The binder covered a largely nonpolar patch on a DUF1330 domain-containing protein from Alphaproteobacteria, where helices lie beside a group of strands and polar side chains line the rim. It was a 63-residue minibinder that made nearly all its contacts through its first helix.

Target sequence: MAAYVIVDSHIKNLEGMQEYIDKVGATLQPHGGQPIIAGTNIEIVEGDWNPNRVVVVQFPSMDAAKAWYNSPAYQEILPIRTANTDDKVILVEGL

Starting binder: SSSEESSEERQELMWRLFFAYMFFQEYYEQLKKEGGENGEEIKEAEEMYKEIKKMLEELKKNQ

Backbone model:
Amino acid sequence: MAAYVIVDSHIKNLEGMQEYIDKVGATLQPHGGQPIIAGTNIEIVEGDWNPNRVVVVQFPSMDAAKAWYNSPAYQEILPIRTANTDDKVILVEGL
Amino acid sequence: SSSEESSEERQELMWRLFFAYMFFQEYYEQLKKEGGENGEEIKEAEEMYKEIKKMLEELKKNQ
Repeated sequence: MAAYVIVDSHIKNLEGMQEYIDKVGATLQPHGGQPIIAGTNIEIVEGDWNPNRVVVVQFPSMDAAKAWYNSPAYQEILPIRTANTDDKVILVEGL
Repeated sequence: SSSEESSEERQELMWRLFFAYMFFQEYYEQLKKEGGENGEEIKEAEEMYKEIKKMLEELKKNQ
């Protein structure tokens, strides 16, 4: 079953994100990540929530998504993202 | 090269375009918030992320 990393992304310092942006793709590729969504054209239909940029990356499985997140390569750059954003991140198993 | 190597090169390009798109789209949004002093820069940023989006869409179609 596929799994999804879903991010409500709120970048505070874009210049501080440069190194992360340059490196993150390479961390995703060995784990089979596939980019699905990176949208700011968001329509709130119902509910009190405030997404800014929704990023969705598909993985072949929940195990693959977790392996990516916990990988040394990703963990090395993760602090750059947490220092420069107020991102909310979840992993969701699909059907 | 093998089909696996060509697929890896395509995936690498897709990731570079995906994150470049997000970077320039976010840059465009931030310039818009700063106001009209950056008019030419806003236009250039918009052209950049839209072109990257087209490249990404074309790459995904050819998978």

The structures and every shift in binding described here were computed, and none was checked by measurement. Substitutions always refer to the binder, and each round was compared with the baseline, the best design up to that point.

Round 1 combined Q11->S, F19->Y, Q25->N and Q30->L, and was predicted to bind far less avidly than the starting design. No reliable complex emerged. F19 had rested on target V24, G25 and L28, where a hydroxyl may be hard to bury, while shortening Q11 and Q25 put their hydrogen bonds at risk.

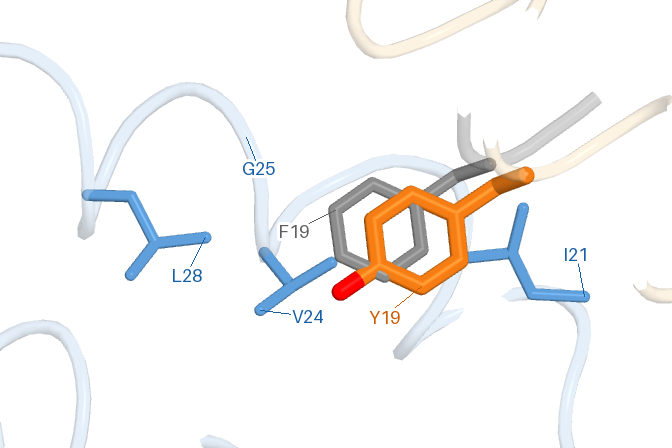
F19->Y near target I21, V24, G25 and L28, with the old side chain gray, the new one orange and the target blue. In every panel, a dashed line is a polar contact in that particular model; the description keeps to bonds found in a majority of the models.

Round 2 tried Q11->Y, M22->F, F23->R and Q63->M, which according to the prediction bound much worse. R23 gave up the phenylalanine's packing on target L14, Q18 and I21. F22 shifted from target A38 and V55 toward I11, I21 and R53, and binder F18 lost target I37 and V55. Y11 traded its hydrogen bond to target Q34 for one to the G33 backbone. The new contacts apparently could not replace the lost nonpolar fit.

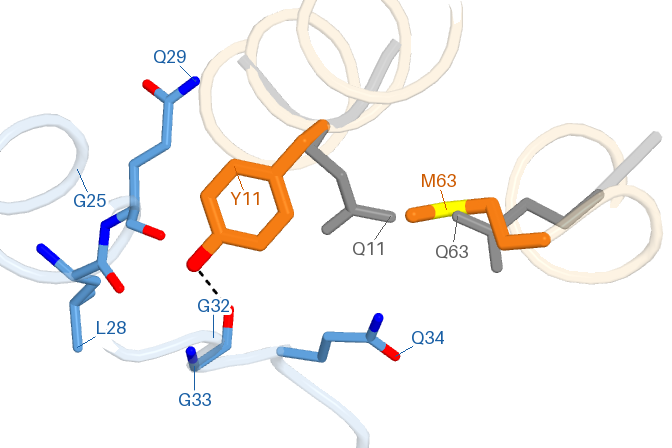
Q11->Y and Q63->M with target Q29, G32, G33 and Q34.

In round 3, Q25->E, M48->E and K60->M left predicted affinity about where it was. E25 kept the hydrogen bond to target T40 and formed a salt bridge with R53. M60 exchanged a hydrogen bond to the target P35 backbone for packing, and position 48 stayed off the interface. The baseline was kept.

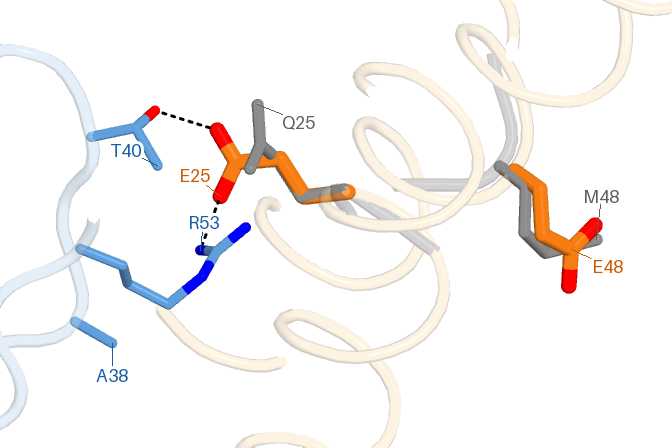
Q25->E and M48->E, with target A38, T40 and R53.

For round 4, the model suggested that Q11->R, M22->R and E29->A severely hindered recognition. R11 lost the hydrogen bond to target Q34. R22 reached target S9 but left A38, and binder Q25 lost its bonds to target T40 and R53. A positive charge so close to that arginine was a plausible cause.

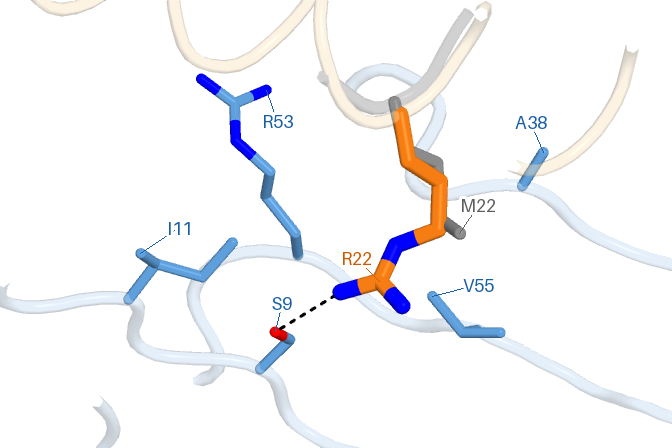
M22->R among target S9, I11, A38, R53 and V55.

Round 5 brought E12->I, M22->I, Q25->K and Q30->R, with essentially no net movement in predicted binding. I22 preserved the packing on target A38 and V55. K25 lost its hydrogen bonds and I12 merely packed on target Q29, but R30 bonded to the backbone of target I11 and K12, and binder E29 paired with target R53. Gains and losses may have cancelled, and nothing was carried forward.

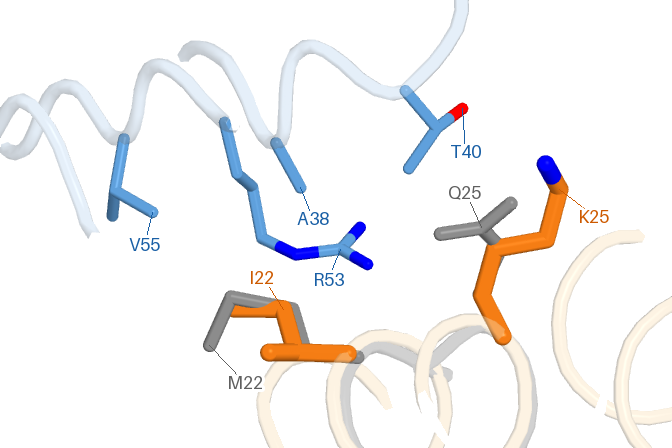
M22->I and Q25->K beside target A38, T40, R53 and V55.

The round 6 variant, with E12->K, F19->W, E26->D and Y27->R, was expected to bind far less tightly. It could not be placed with confidence. Tryptophan may have been too bulky for the spot over target G25, and aspartate too short to reproduce E26's salt bridge to target R53.

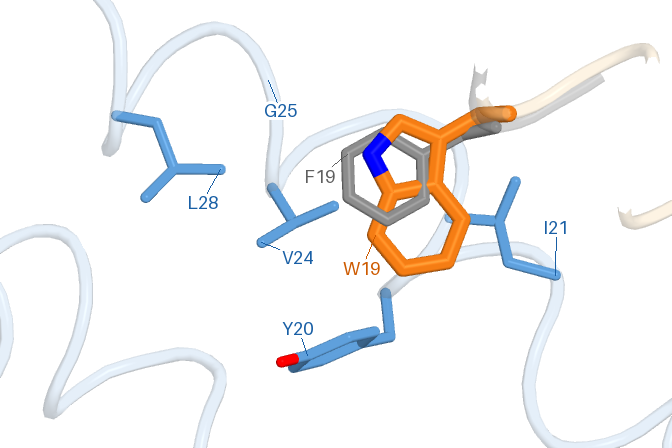
F19->W near target I21, V24, G25 and L28.

Round 7 made E8->S, W15->D, F23->M and E26->D, and the prediction put it far below the baseline, again without a dependable pose. W15 had spread across target G25, L28, G33, Q34, P35 and V57. Glycines leave room for a flat ring to lie close, and a small, charged aspartate would be a poor replacement there.

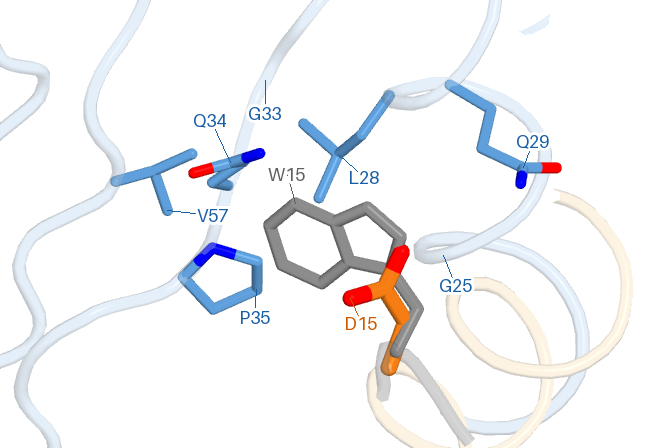
W15->D with target G25, L28, G33, P35 and V57.

In round 8, Q11->P, F19->Q, F23->I and E26->K sharply weakened predicted affinity. The binding mode was unresolved, but there were several suspects: proline disrupts helices, two aromatic rings were removed, and lysine put a positive charge where glutamate had paired with target R53.

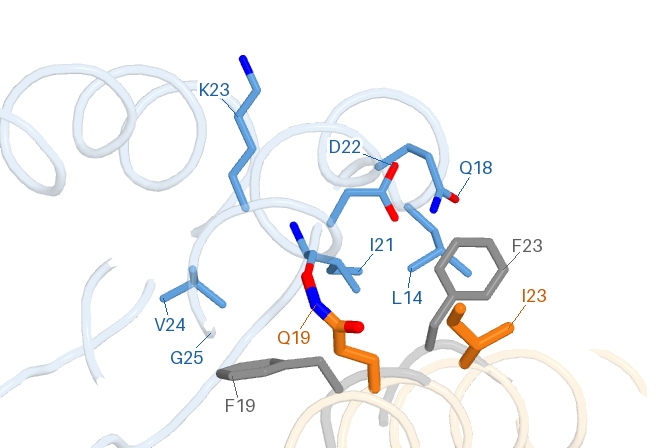
F19->Q and F23->I near target L14, Q18, I21 and V24.

Round 9 introduced Q25->E, Y27->R and E29->L, which the model suggested enhanced recognition. E25 formed the salt bridge with target R53, and L29 packed on T40, which the glutamate had only grazed. R27 loosened its contact with target L14. Binder Q30 gained a bond to the target I11 backbone and binder M22 reached target R53, while binder K60 lost its bond to target P35. Since Q25->E had also appeared in the neutral round 3, the benefit may have depended on its companions. All three substitutions entered the baseline.

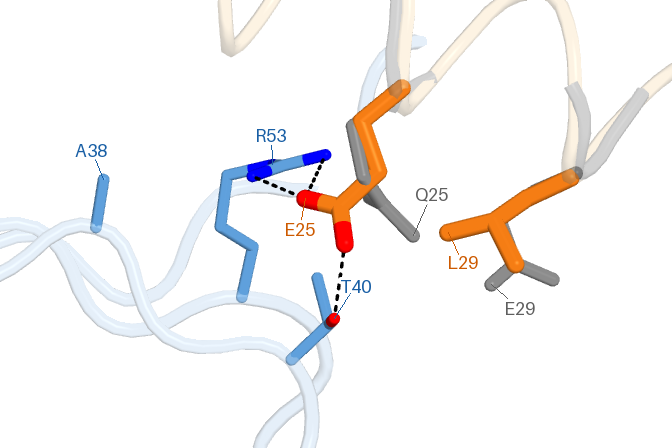
Q25->E and E29->L beside target A38, T40 and R53.

With W15->Y, F18->V and Q30->W in round 10, predicted binding went down. Y15 bonded to the target G33 backbone but no longer reached Q34 or V57. V18 kept only target P35, losing I37, A38 and V55, and W30 traded its bond to the target backbone for packing on K12 and L14. The smaller residues at 15 and 18 probably left the strands poorly covered.

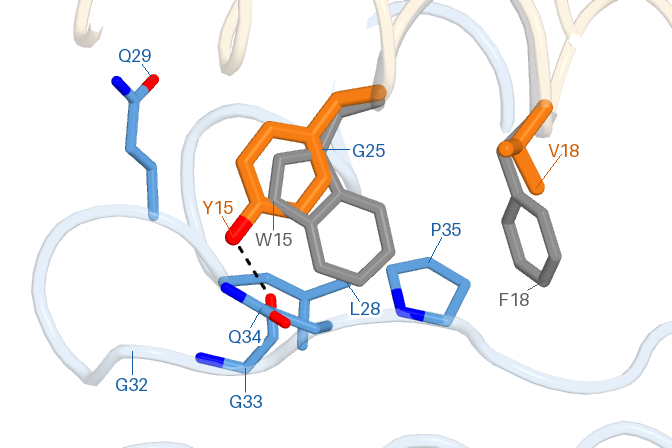
W15->Y and F18->V against target G25, L28, G33 and P35.

Round 11 paired E12->D and M22->Y with F23->E and E26->R, and was predicted to bind much less avidly. No trustworthy pose was found. Chemically, it put a charge where F23 had covered target L14 and I21, and set an arginine opposite target R53.

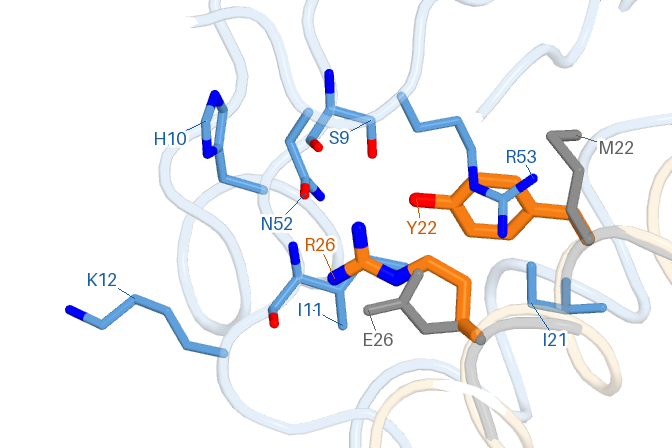
M22->Y and E26->R near target I11, I21 and R53, with the variant laid onto the earlier design's pose.

Round 12 tried E8->A, Y21->F, E34->A and L59->F, and by the prediction bound about as well as the baseline, which stayed. A8 retained the hydrogen bond to target Q29, which involved backbone. F21 only brushed target A38 and R53, as the tyrosine had, and positions 34 and 59 made no lasting contact.

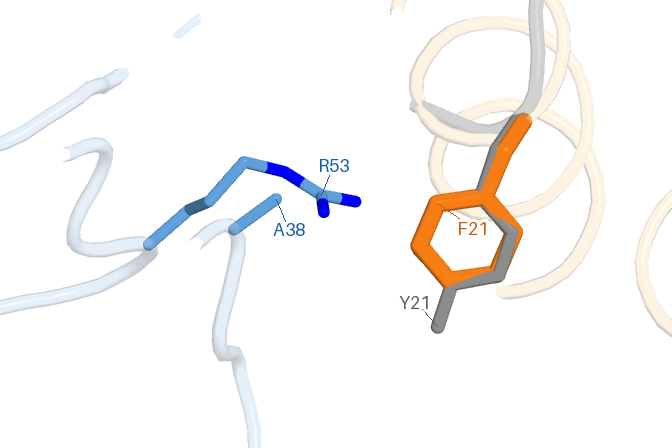
Y21->F next to target A38 and R53.

In round 13, F23->Y, E25->K and Q30->R greatly reduced predicted affinity. Y23 lost target Q18, and K25 kept a bond to T40 but gave up the R53 salt bridge. R30 added contacts around target I11, K12 and L14. K25 and R30 had been tolerated together in round 5, which cast suspicion on the tyrosine, although that variant had a different background and no salt bridge at 25 to lose.

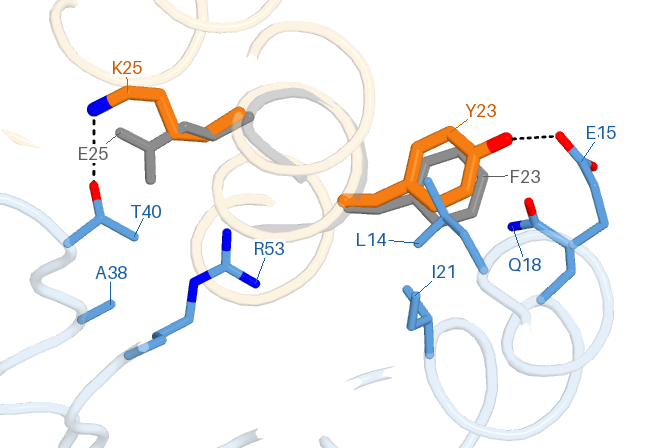
F23->Y and E25->K with target L14, Q18, I21, T40 and R53.

For round 14, the model suggested that M14->A, F19->Y and A20->I badly impaired recognition. A14 no longer reached target P35, Y19 lost G25, and I20 hardly touched I21. Binder M22 and F23 also lost target V55 and Q18, respectively, so the helix may have seated less snugly along its length.

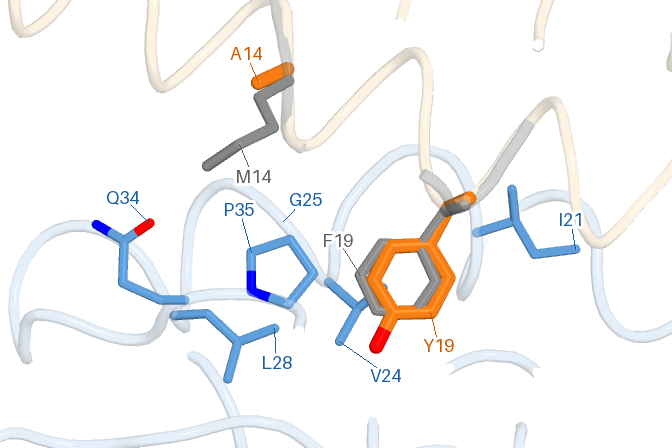
F19->Y and M14->A with target V24, G25, L28 and P35.

Round 15 made E12->D, F19->V, F23->L and L29->D, and predicted binding fell steeply, with no credible complex. Valine and leucine kept positions 19 and 23 hydrophobic, but perhaps lacked the reach and flat faces of the rings. Aspartate also replaced the leucine that had packed on target T40.

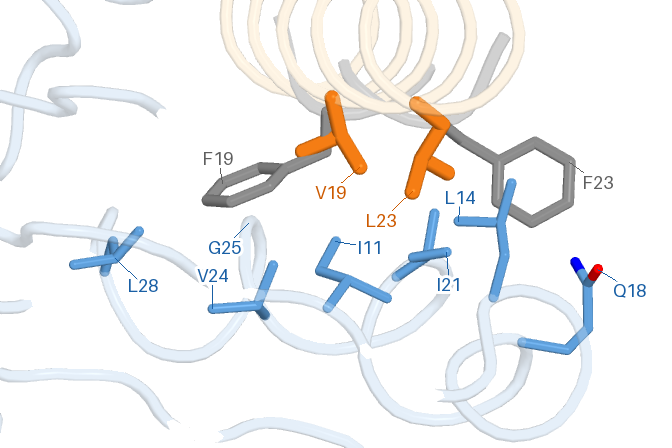
F23->L and F19->V near target L14, I21, V24 and L28.

The round 16 variant, carrying E12->K, F18->R and F19->R, was expected to bind far more weakly. Its pose was too uncertain to read. The phenylalanines had covered target V24, L28, I37 and V55, and burying arginines against such nonpolar residues would probably be costly.

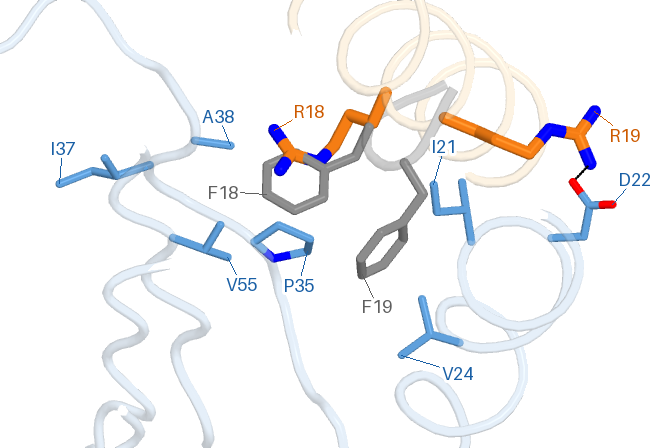
F19->R and F18->R near target I21, V24, I37 and V55.

Round 17 tested W15->V, F18->S and R27->F, which according to the prediction bound worse. V15 held only target G25 and P35, and S18 only P35. F27 packed on target L14, but seemingly could not make up for the lost coverage. As in round 10, shrinking 15 and 18 together left a recognizable complex with a thinner interface.

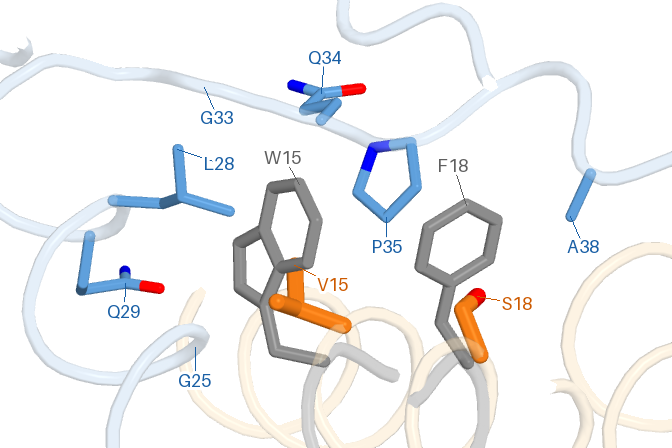
W15->V and F18->S against target G25, L28, P35 and A38.

In round 18, E12->A, M14->L, M22->I and E47->A improved predicted affinity. A12 made a backbone hydrogen bond with target Q29, which E12 had been only skimming. L14 kept target P35, I22 kept A38 and R53 but lost V55, and A47 lay away from the target. These small shifts did not fully explain the gain, and no single substitution could be credited. All four went into the baseline.

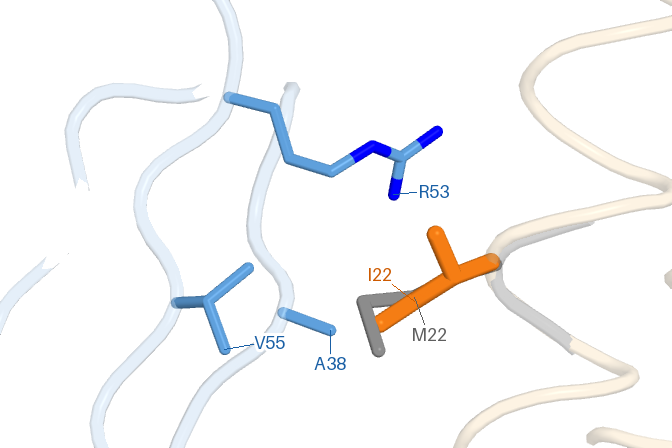
M22->I beside target A38, R53 and V55.

For round 19, the model suggested that Q11->N, A12->T, Y21->P and E25->S strongly hindered recognition. It gave no reliable pose. Proline probably distorted the binding helix, while the shorter N11 and S25 may have fallen short of target Q34 and R53.

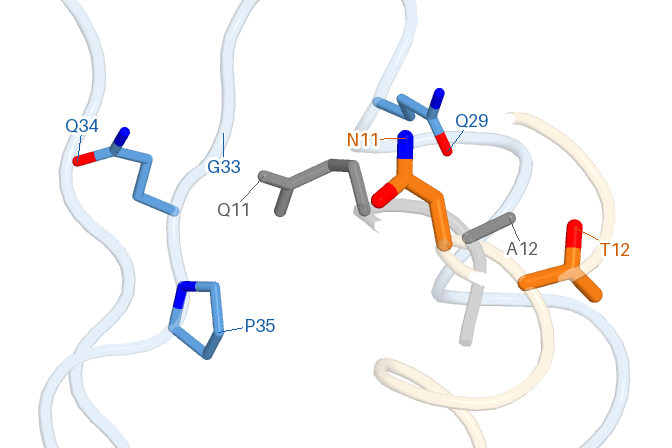
Q11->N and A12->T near target Q29, G33, Q34 and P35.

The best design overall came from round 18 and was predicted to bind far better than the start, with a confidently modelled interface. It carried E12->A, M14->L, M22->I, Q25->E, Y27->R, E29->L and E47->A.

Final binder: SSSEESSEERQALLWRLFFAYIFFEERYLQLKKEGGENGEEIKEAEAMYKEIKKMLEELKKNQ

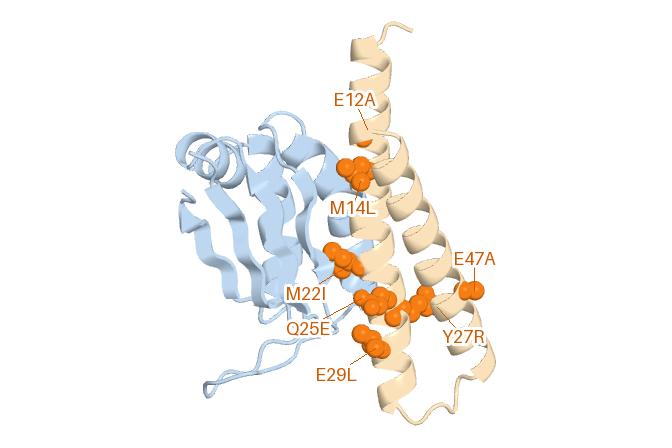
The final complex, with the target pale blue, the binder pale orange and side chains that differ from the start as orange spheres.

Because substitutions always came in groups, the lessons for individual positions remain inferences. The predictions favored an aromatic core on the binder's first helix: W15 over target G25, L28 and G33 to P35, F18 on target P35, I37, A38 and V55, F19 on target I21, V24, G25 and L28, and F23 on target L14, Q18 and I21. Every variant that changed F19 or F23 fared far worse, even with tyrosine. Beside that core, the predictions favored medium-sized nonpolar side chains, with leucine at 14 on target P35, isoleucine or methionine at 22 on target A38, and leucine at 29 on target T40.

At the rim, the favored design set E25 and E26 against target R53, Q11 against target Q34, a small alanine at 12 beside target Q29, and Q30 against the target I11 backbone. Position 25 tolerated some variation, whereas no variant that replaced Q11 or E26 held up. On these predictions, the things to avoid were smaller or charged residues in the aromatic core, a ring or arginine at 22, a positive charge at 26, and proline in the binding helix.